The starting design is a 67-residue helical minibinder set against a 2'-5' RNA ligase family protein from Kribbella.

Target sequence: MIREVRDHWYWRPNWRPGRSFYTWHVVFPNDAVLTDVHAAYKRLVGSLPGITPVPVQWLHLTLQGIGFVDKVPQADLDPIIDAAQRRLEYFRPFEIKLGPAIVDVESLQLPVSPVDRLRRLRAQLRAAITDVWGSDSVPALPELDPHVSLGYWNQPAPAEPLRQRVNALAGGVARTEITRVSLINLNRDHNQYEWTTYASLRLGARPTASDDTRAGR

Starting binder sequence: GRSPAEARAWRRFILETLRAFAAHPKVRRLLERVLAARDDVDRKVELFTSFADENIGIGEYFFTRYI

The predicted pose of the binder on its target:
Amino acid sequence: MIREVRDHWYWRPNWRPGRSFYTWHVVFPNDAVLTDVHAAYKRLVGSLPGITPVPVQWLHLTLQGIGFVDKVPQADLDPIIDAAQRRLEYFRPFEIKLGPAIVDVESLQLPVSPVDRLRRLRAQLRAAITDVWGSDSVPALPELDPHVSLGYWNQPAPAEPLRQRVNALAGGVARTEITRVSLINLNRDHNQYEWTTYASLRLGARPTASDDTRAGR
Amino acid sequence: GRSPAEARAWRRFILETLRAFAAHPKVRRLLERVLAARDDVDRKVELFTSFADENIGIGEYFFTRYI
Repeated sequence: MIREVRDHWYWRPNWRPGRSFYTWHVVFPNDAVLTDVHAAYKRLVGSLPGITPVPVQWLHLTLQGIGFVDKVPQADLDPIIDAAQRRLEYFRPFEIKLGPAIVDVESLQLPVSPVDRLRRLRAQLRAAITDVWGSDSVPALPELDPHVSLGYWNQPAPAEPLRQRVNALAGGVARTEITRVSLINLNRDHNQYEWTTYASLRLGARPTASDDTRAGR
Repeated sequence: GRSPAEARAWRRFILETLRAFAAHPKVRRLLERVLAARDDVDRKVELFTSFADENIGIGEYFFTRYI
């Protein structure tokens, strides 16, 4: 259990103001249940010391980064997207549960359960990058711990007092279906993650039996 | 020119990130070079950023963890 939270907004080397990043996220436009959970935590988030709130329109779940926009030409990005589309046609939509909120080292977040389908989805997105850039482009790293942040800590603080305040709230849970992944152009210039959407891919279409080109996976 | 607060933040970020992945041989070698730079934060940042640019898949994780 973490003992202290830390400032999320310290600038990571190379991710300076004015620079943006291509990444695969799940985003939640028009998700009424998650919107209600976000609203239920809004007063708490506004009262906690040293937290930068995440606006409802900028809620996100990180799956897989690609690279800085200035380092990833469209000649590479578009084939990566095409490879991902082909792989995700066979990846069925699935439900996840979000929440209740917990204190993490850099954020107040809604944890996700189950994690296994999101980890397999990330594996497909990583494979699509490998299809274009080769096997060494996505080496083995720690497993995904998927989450949706409600706010990011902007100063160090002891975690236990924060945890006590969060746990005193009867937290809400959202159940949502993951049907798409979005390739976004993500910036953090104003201590807020904002983006434009470069591509949005639907999960799960299957060939019909009469469309007998290659069933088998 | 980094402020003292920026220098502390970058040093902390680099060391925590590299120690978290020190089982990876390339990251372990980078950590050794970063530690050998002692108090030279500019050199540590140069080593880290050059590595991240040369190793895109590892580098992306350094930047997107906790997002």

All structures and effects on binding described here come from a prediction model, and none from laboratory measurement.

Binder helices 1 and 3 meet the target loop around Arg12 and Pro13. Helix 4 lies across the target strands bearing Phe21 and Gln64 and reaches target Trp133 and Pro139, while the binder's tail ends against target Trp15 and Tyr193. Each step is compared with the baseline, the best design so far.

Step 1 combines F13R and Y66I. Binder Phe13, in helix 1, rests on target Tyr10, Arg12 and Pro13, and Tyr66, in the tail, on target Val105 and Glu106. F13R with Y66I: no real change in predicted binding. The arginine forms a salt bridge with target Glu106 and touches Trp11, but sits against the positive target Arg6, so attraction and repulsion may cancel. The isoleucine meets target His8. The baseline stays.

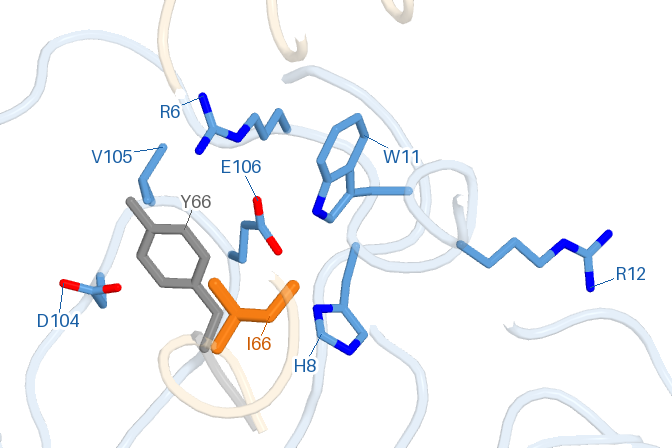
Y66I near target His8, Val105 and Glu106, with the old side chain gray, the new one orange and target residues blue. Throughout, dashed lines are the polar contacts of just the one model drawn; the discussion ignores those that don't recur across predictions.

Step 2 pairs F13I, at the same aromatic position, with T49S in helix 3, where binder Thr49 touches target Pro13. This variant probably binds the target about equally, by prediction. The isoleucine keeps only target Tyr10, while the serine hydrogen-bonds to target Asn14, perhaps offsetting the lost packing. Neither is kept.

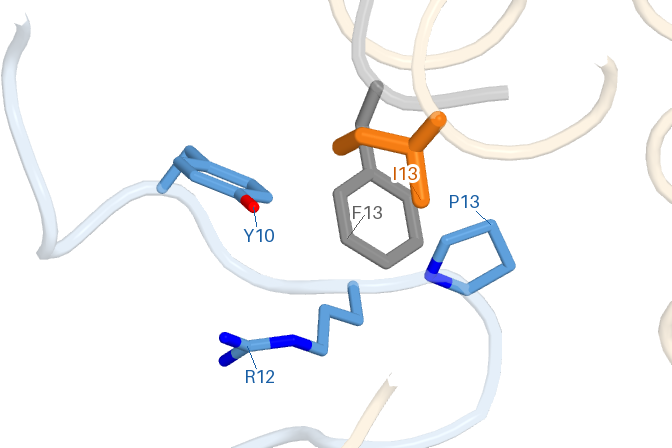
F13I beside target Tyr10, Arg12 and Pro13.

Step 3, F48A, removes a helix 3 ring that leans on target Pro13. Should it be made, recognition of the target is expected to continue essentially unaltered. The alanine has no stable contact, and binder Phe13 loses target Arg12. The ring seems dispensable, possibly because other residues also cover that proline. The baseline is unchanged.

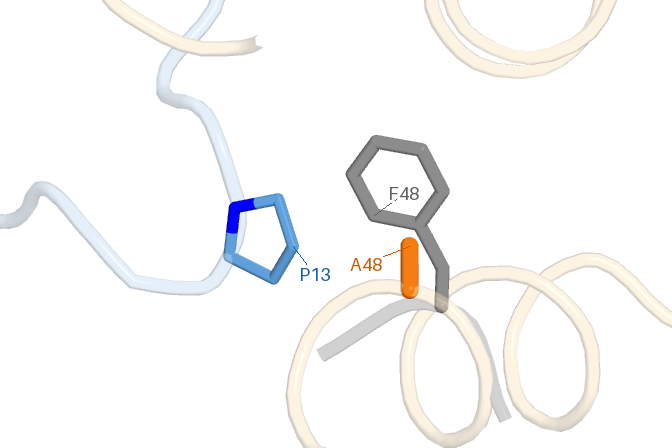
F48A beside target Pro13.

Step 4 is F63M in helix 4. Binder Phe63 sits among target Arg12, Pro13, Trp15, Phe21 and Phe68. The computed consequence for complex formation is a gain. Methionine keeps the backbone hydrogen bond to target Arg12 and still touches target Arg12, Pro13 and Phe21. It adds no contacts, but a flexible hydrophobic chain may fit this crowded site with less strain than a ring. F63M enters the baseline.

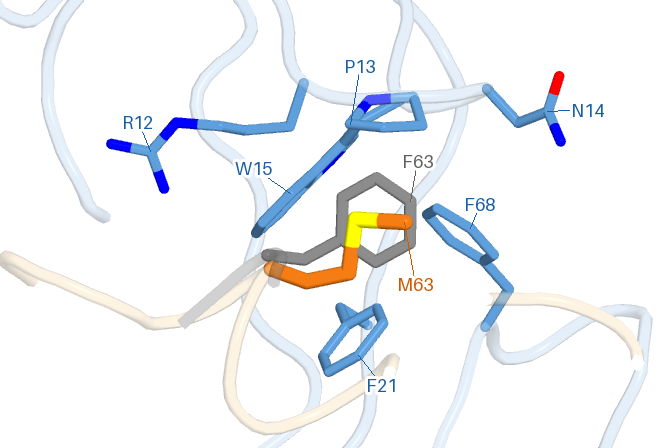
F63M among target Arg12, Pro13, Trp15, Phe21 and Phe68.

Step 5 is Y61K, replacing a helix 4 tyrosine that lies against target Arg122 and Leu141. Y61K: a far worse predicted binder. The complex is too uncertain for new contacts to be read. One possibility is that the lysine's charge is unwelcome beside target Arg122. The substitution is dropped.

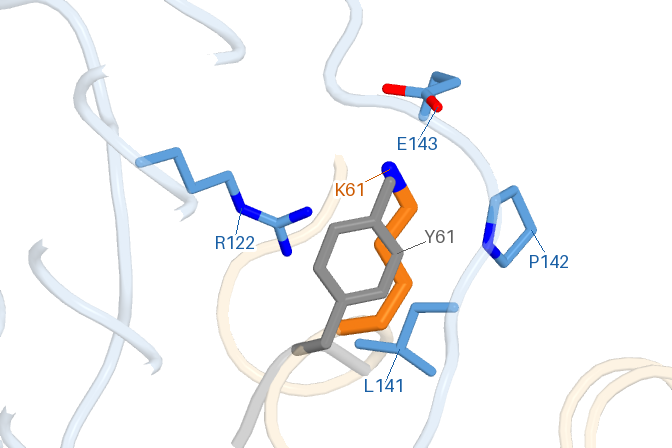
Y61K with target Arg122, Leu141, Pro142 and Glu143.

Step 6 combines A20M in helix 1 and F62Y in helix 4. Binder Ala20 only grazes target Pro142, as binder Phe62 does target Arg12. The variant probably binds worse, according to the model. The methionine settles on target Pro142, while binder Phe21 loses that contact and binder Phe13 loses target Arg12. The new tyrosine stays peripheral. The longer methionine may displace its neighbor, though the two effects cannot be separated. The baseline holds.

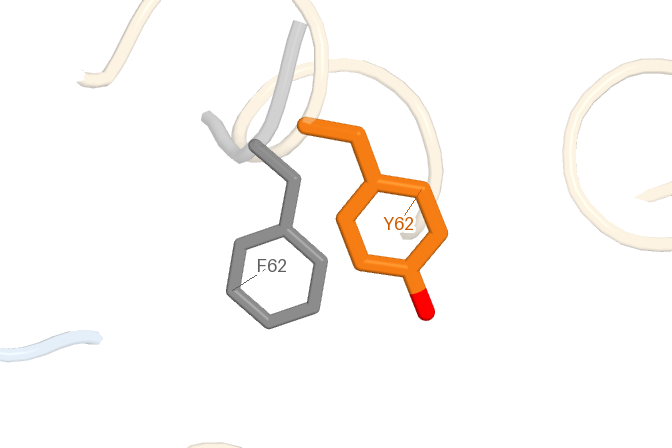
F62Y, with no target residue near enough to be drawn.

Step 7 is E60G in helix 4, where binder Glu60 presses against target Phe21, Gly65, Ile66 and Gly67. Should it be made, recognition is predicted to improve. Glycine hardly reaches those residues. Elsewhere, binder Phe13 and Ile14 gain target Pro13 and binder Thr49 gains target Asn14, while binder Trp10 and Met63 give up some packing on that loop. Burying a carboxylate against an uncharged strand surface is costly, and removing it may let the binder settle. E60G is carried forward.

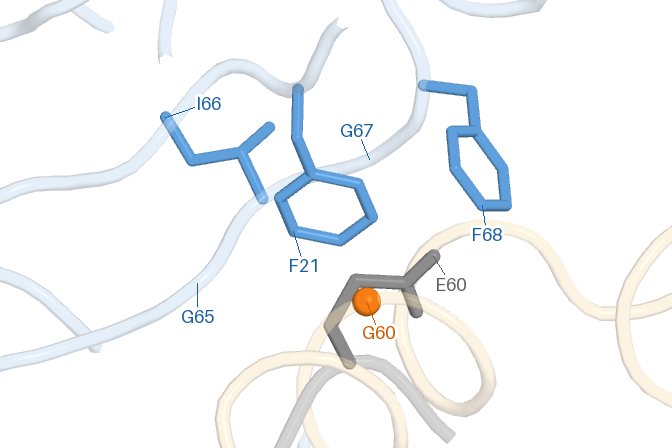
E60G facing target Phe21, Gly65, Ile66 and Gly67.

Step 8 pairs F21W with Y61S. Binder Phe21, in helix 1, touches target Leu141 and Pro142, and binder Tyr61 now touches target Gln64, Pro139 and Leu141. For complex formation, the modelled consequence is a gain. The tryptophan spans target Pro139 and Pro142, and the serine hydrogen-bonds to target Gln64. Binder Ala23 also reaches target Leu141, binder His24 bonds to the backbone of target Asp136, and binder Thr64 meets target Thr62. The smaller residue may make room for the larger ring, but neither can be credited alone. Both join the baseline.

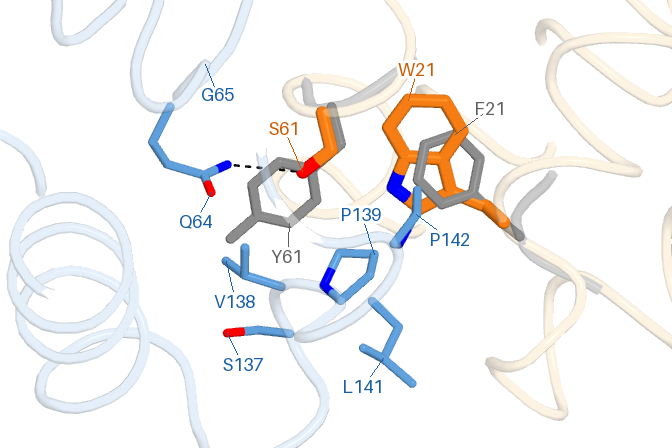
Y61S and F21W near target Gln64, Pro139, Leu141 and Pro142.

Step 9 makes I14M and A20W in helix 1. Binder Ile14 rests on target Pro13, and binder Ala20 skims target Pro142. I14M with A20W: a much worse binder in the prediction. Each new side chain contacts the corresponding proline, but the contacts just gained by binder Ala23, His24 and Thr64 vanish. As in step 6, bulk at position 20 may disturb nearby packing, although it is not tested alone. Both are discarded.

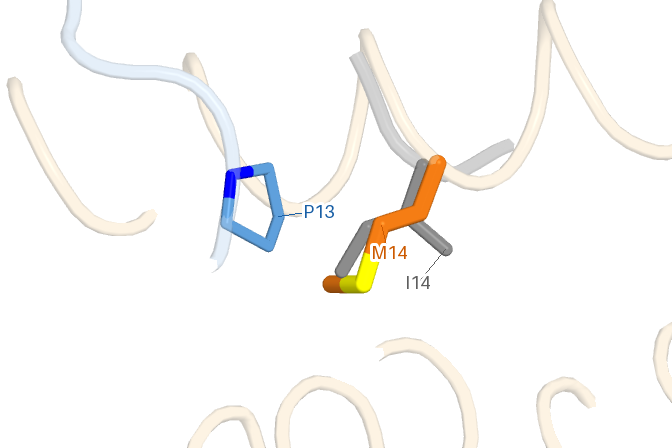
I14M beside target Pro13.

Step 10 is I56P in helix 4, where binder Ile56 contacts target Lys71 and Trp133. The I56P variant is predicted to bind worse. Proline keeps only target Trp133, and binder Ala23, Ser61 and Thr64 lose packing. Its short reach and constrained backbone plausibly shift the helix. Isoleucine stays.

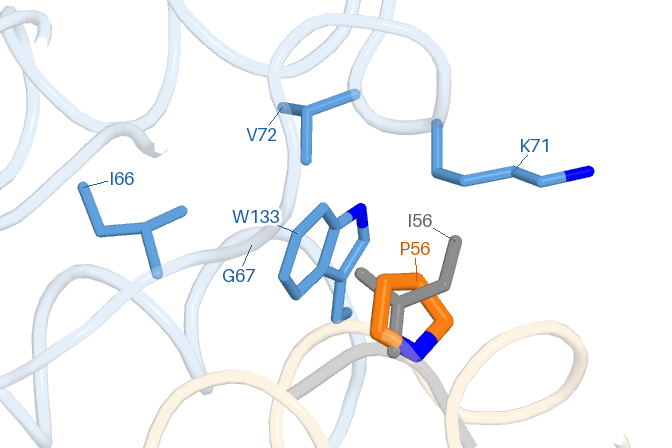
I56P near target Lys71, Val72 and Trp133.

Step 11 is T64W in helix 4, where binder Thr64 sits on target Phe21 and Thr62. Should it be made, recognition is expected to deteriorate. Tryptophan trades target Phe21 for Leu144, and binder Ile67 gains target Leu186 but loses its backbone hydrogen bond to target His147. Binder Ala23 also leaves target Leu141. The ring is probably too large here, and threonine is retained.

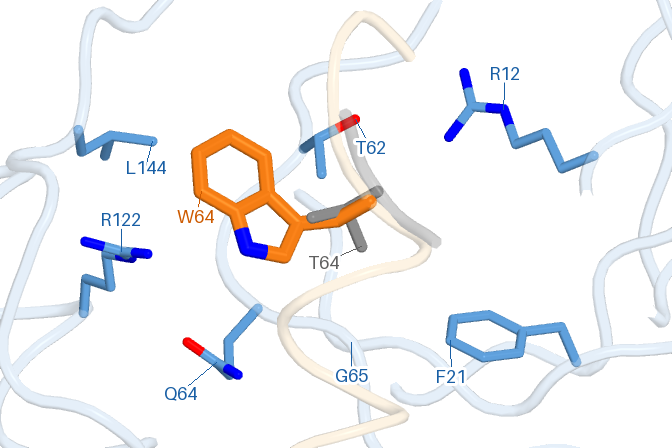
T64W among target Phe21, Thr62 and Leu144.

Step 12 combines F13E and E16Q in helix 1. Binder Phe13 covers target Tyr10, Arg12 and Pro13, and binder Glu16 forms a salt bridge with target Arg6. The predicted consequence for complex formation is a large loss. The new glutamate touches only target Arg6 and Tyr10, the salt bridge becomes a hydrogen bond, and binder Trp10 loses its bond to the backbone of target Trp11. Position 13 accepts other residues in steps 1 and 2, so the cause may be negative charge there, the missing salt bridge, or both. The baseline stands.

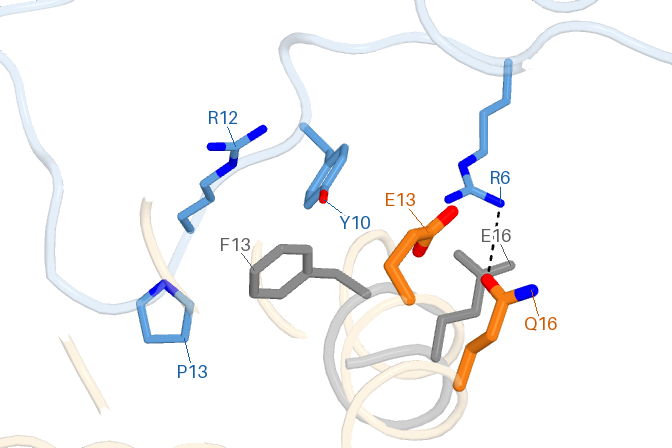
F13E and E16Q with target Arg6, Tyr10, Arg12 and Pro13.

Step 13 makes T49E and A52V in helix 3. Binder Thr49 touches target Pro13 and Asn14, while binder Ala52 has no lasting contact. T49E with A52V: a better predicted binder. The glutamate keeps that packing and adds hydrogen bonds with target Asn14, which binder Val52 and Met63 now also touch. Enclosing this asparagine likely helps, though each substitution's share is unknown. Both are carried forward.

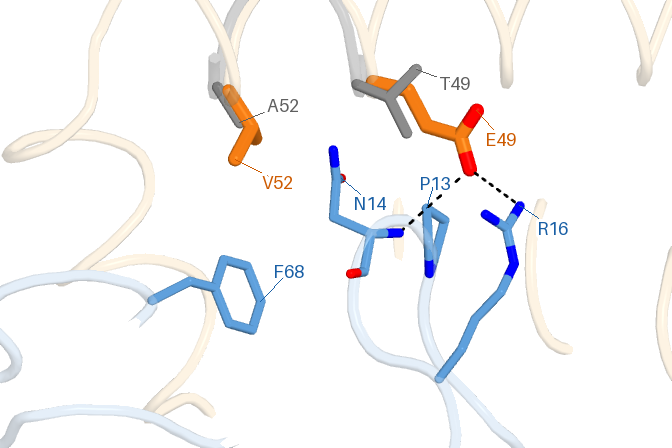
T49E and A52V near target Pro13, Asn14, Arg16 and Phe68.

Step 14 pairs I56P with M63F. Binder Ile56 still meets target Lys71 and Trp133, and binder Met63 lies among target Arg12, Asn14, Trp15, Phe21 and Phe68. The variant probably binds worse, as modelled. The proline loses target Lys71. The phenylalanine adds target Pro13, but the backbone hydrogen bonds from binder positions 63 and 65 to target Arg12 disappear. These losses may outweigh a new salt bridge from binder Asp53 to target Arg19. Neither is kept.

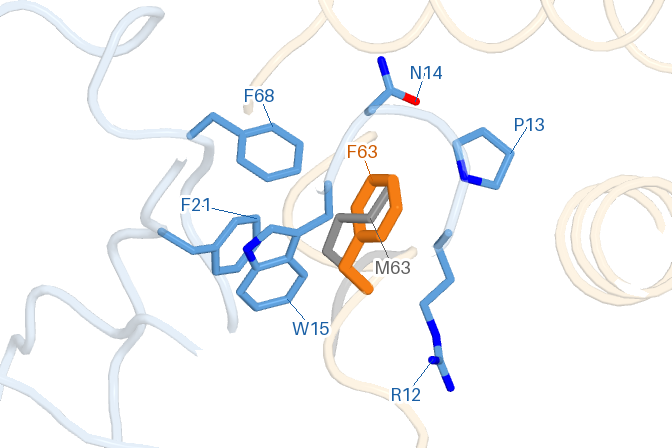
M63F among target Arg12, Pro13, Asn14, Trp15, Phe21 and Phe68.

Step 15 applies I56P alone, again replacing the isoleucine against target Lys71 and Trp133. Should it be made, computed recognition will deteriorate. Proline holds only target Trp133, and binder Ala23, Ser61 and Met63 lose packing, despite new contacts from binder Trp21 and Asp53. The proline could therefore account for step 14 by itself, perhaps by unsettling helix 4. It is not adopted.

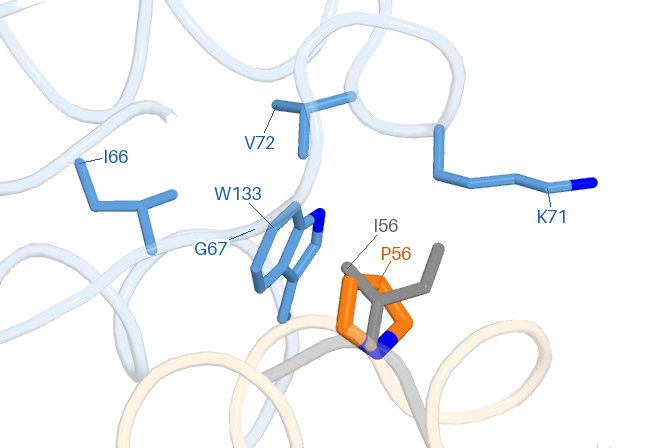
I56P with target Ile66, Gly67, Lys71 and Trp133.

The best design is the step 13 baseline, carrying F21W, T49E, A52V, E60G, Y61S and F63M. It is predicted to bind far better than the start, with a confidently modelled interface.

Final binder sequence: GRSPAEARAWRRFILETLRAWAAHPKVRRLLERVLAARDDVDRKVELFESFVDENIGIGGSFMTRYI

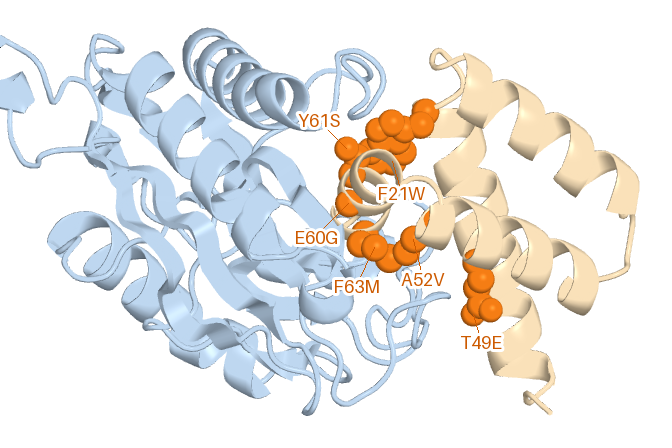
The final complex, with the target pale blue, the binder pale orange and side chains that differ from the start as orange spheres.

The predictions favor a binder that surrounds the target loop from Tyr10 to Trp15. Binder Trp10 and Phe13 supply aromatic cover, flexible Met63 fits beside the target's rings, and Glu49 with Val52 offers hydrogen bonds and packing to target Asn14. Nearby, acidic binder Glu16 pairs with target Arg6, and binder Ile67 anchors the tail. Along helix 4, they favor isoleucine at 56, glycine at 60 and compact threonine at 64, with a small polar serine at 61 accompanied by binder Trp21 over target Pro139 and Pro142. They disfavor proline at binder position 56, glutamate at 60, lysine at 61 and tryptophan at 64. On the evidence of paired substitutions only, they also disfavor bulk at 20, and an acid at 13 combined with loss of the acid at 16.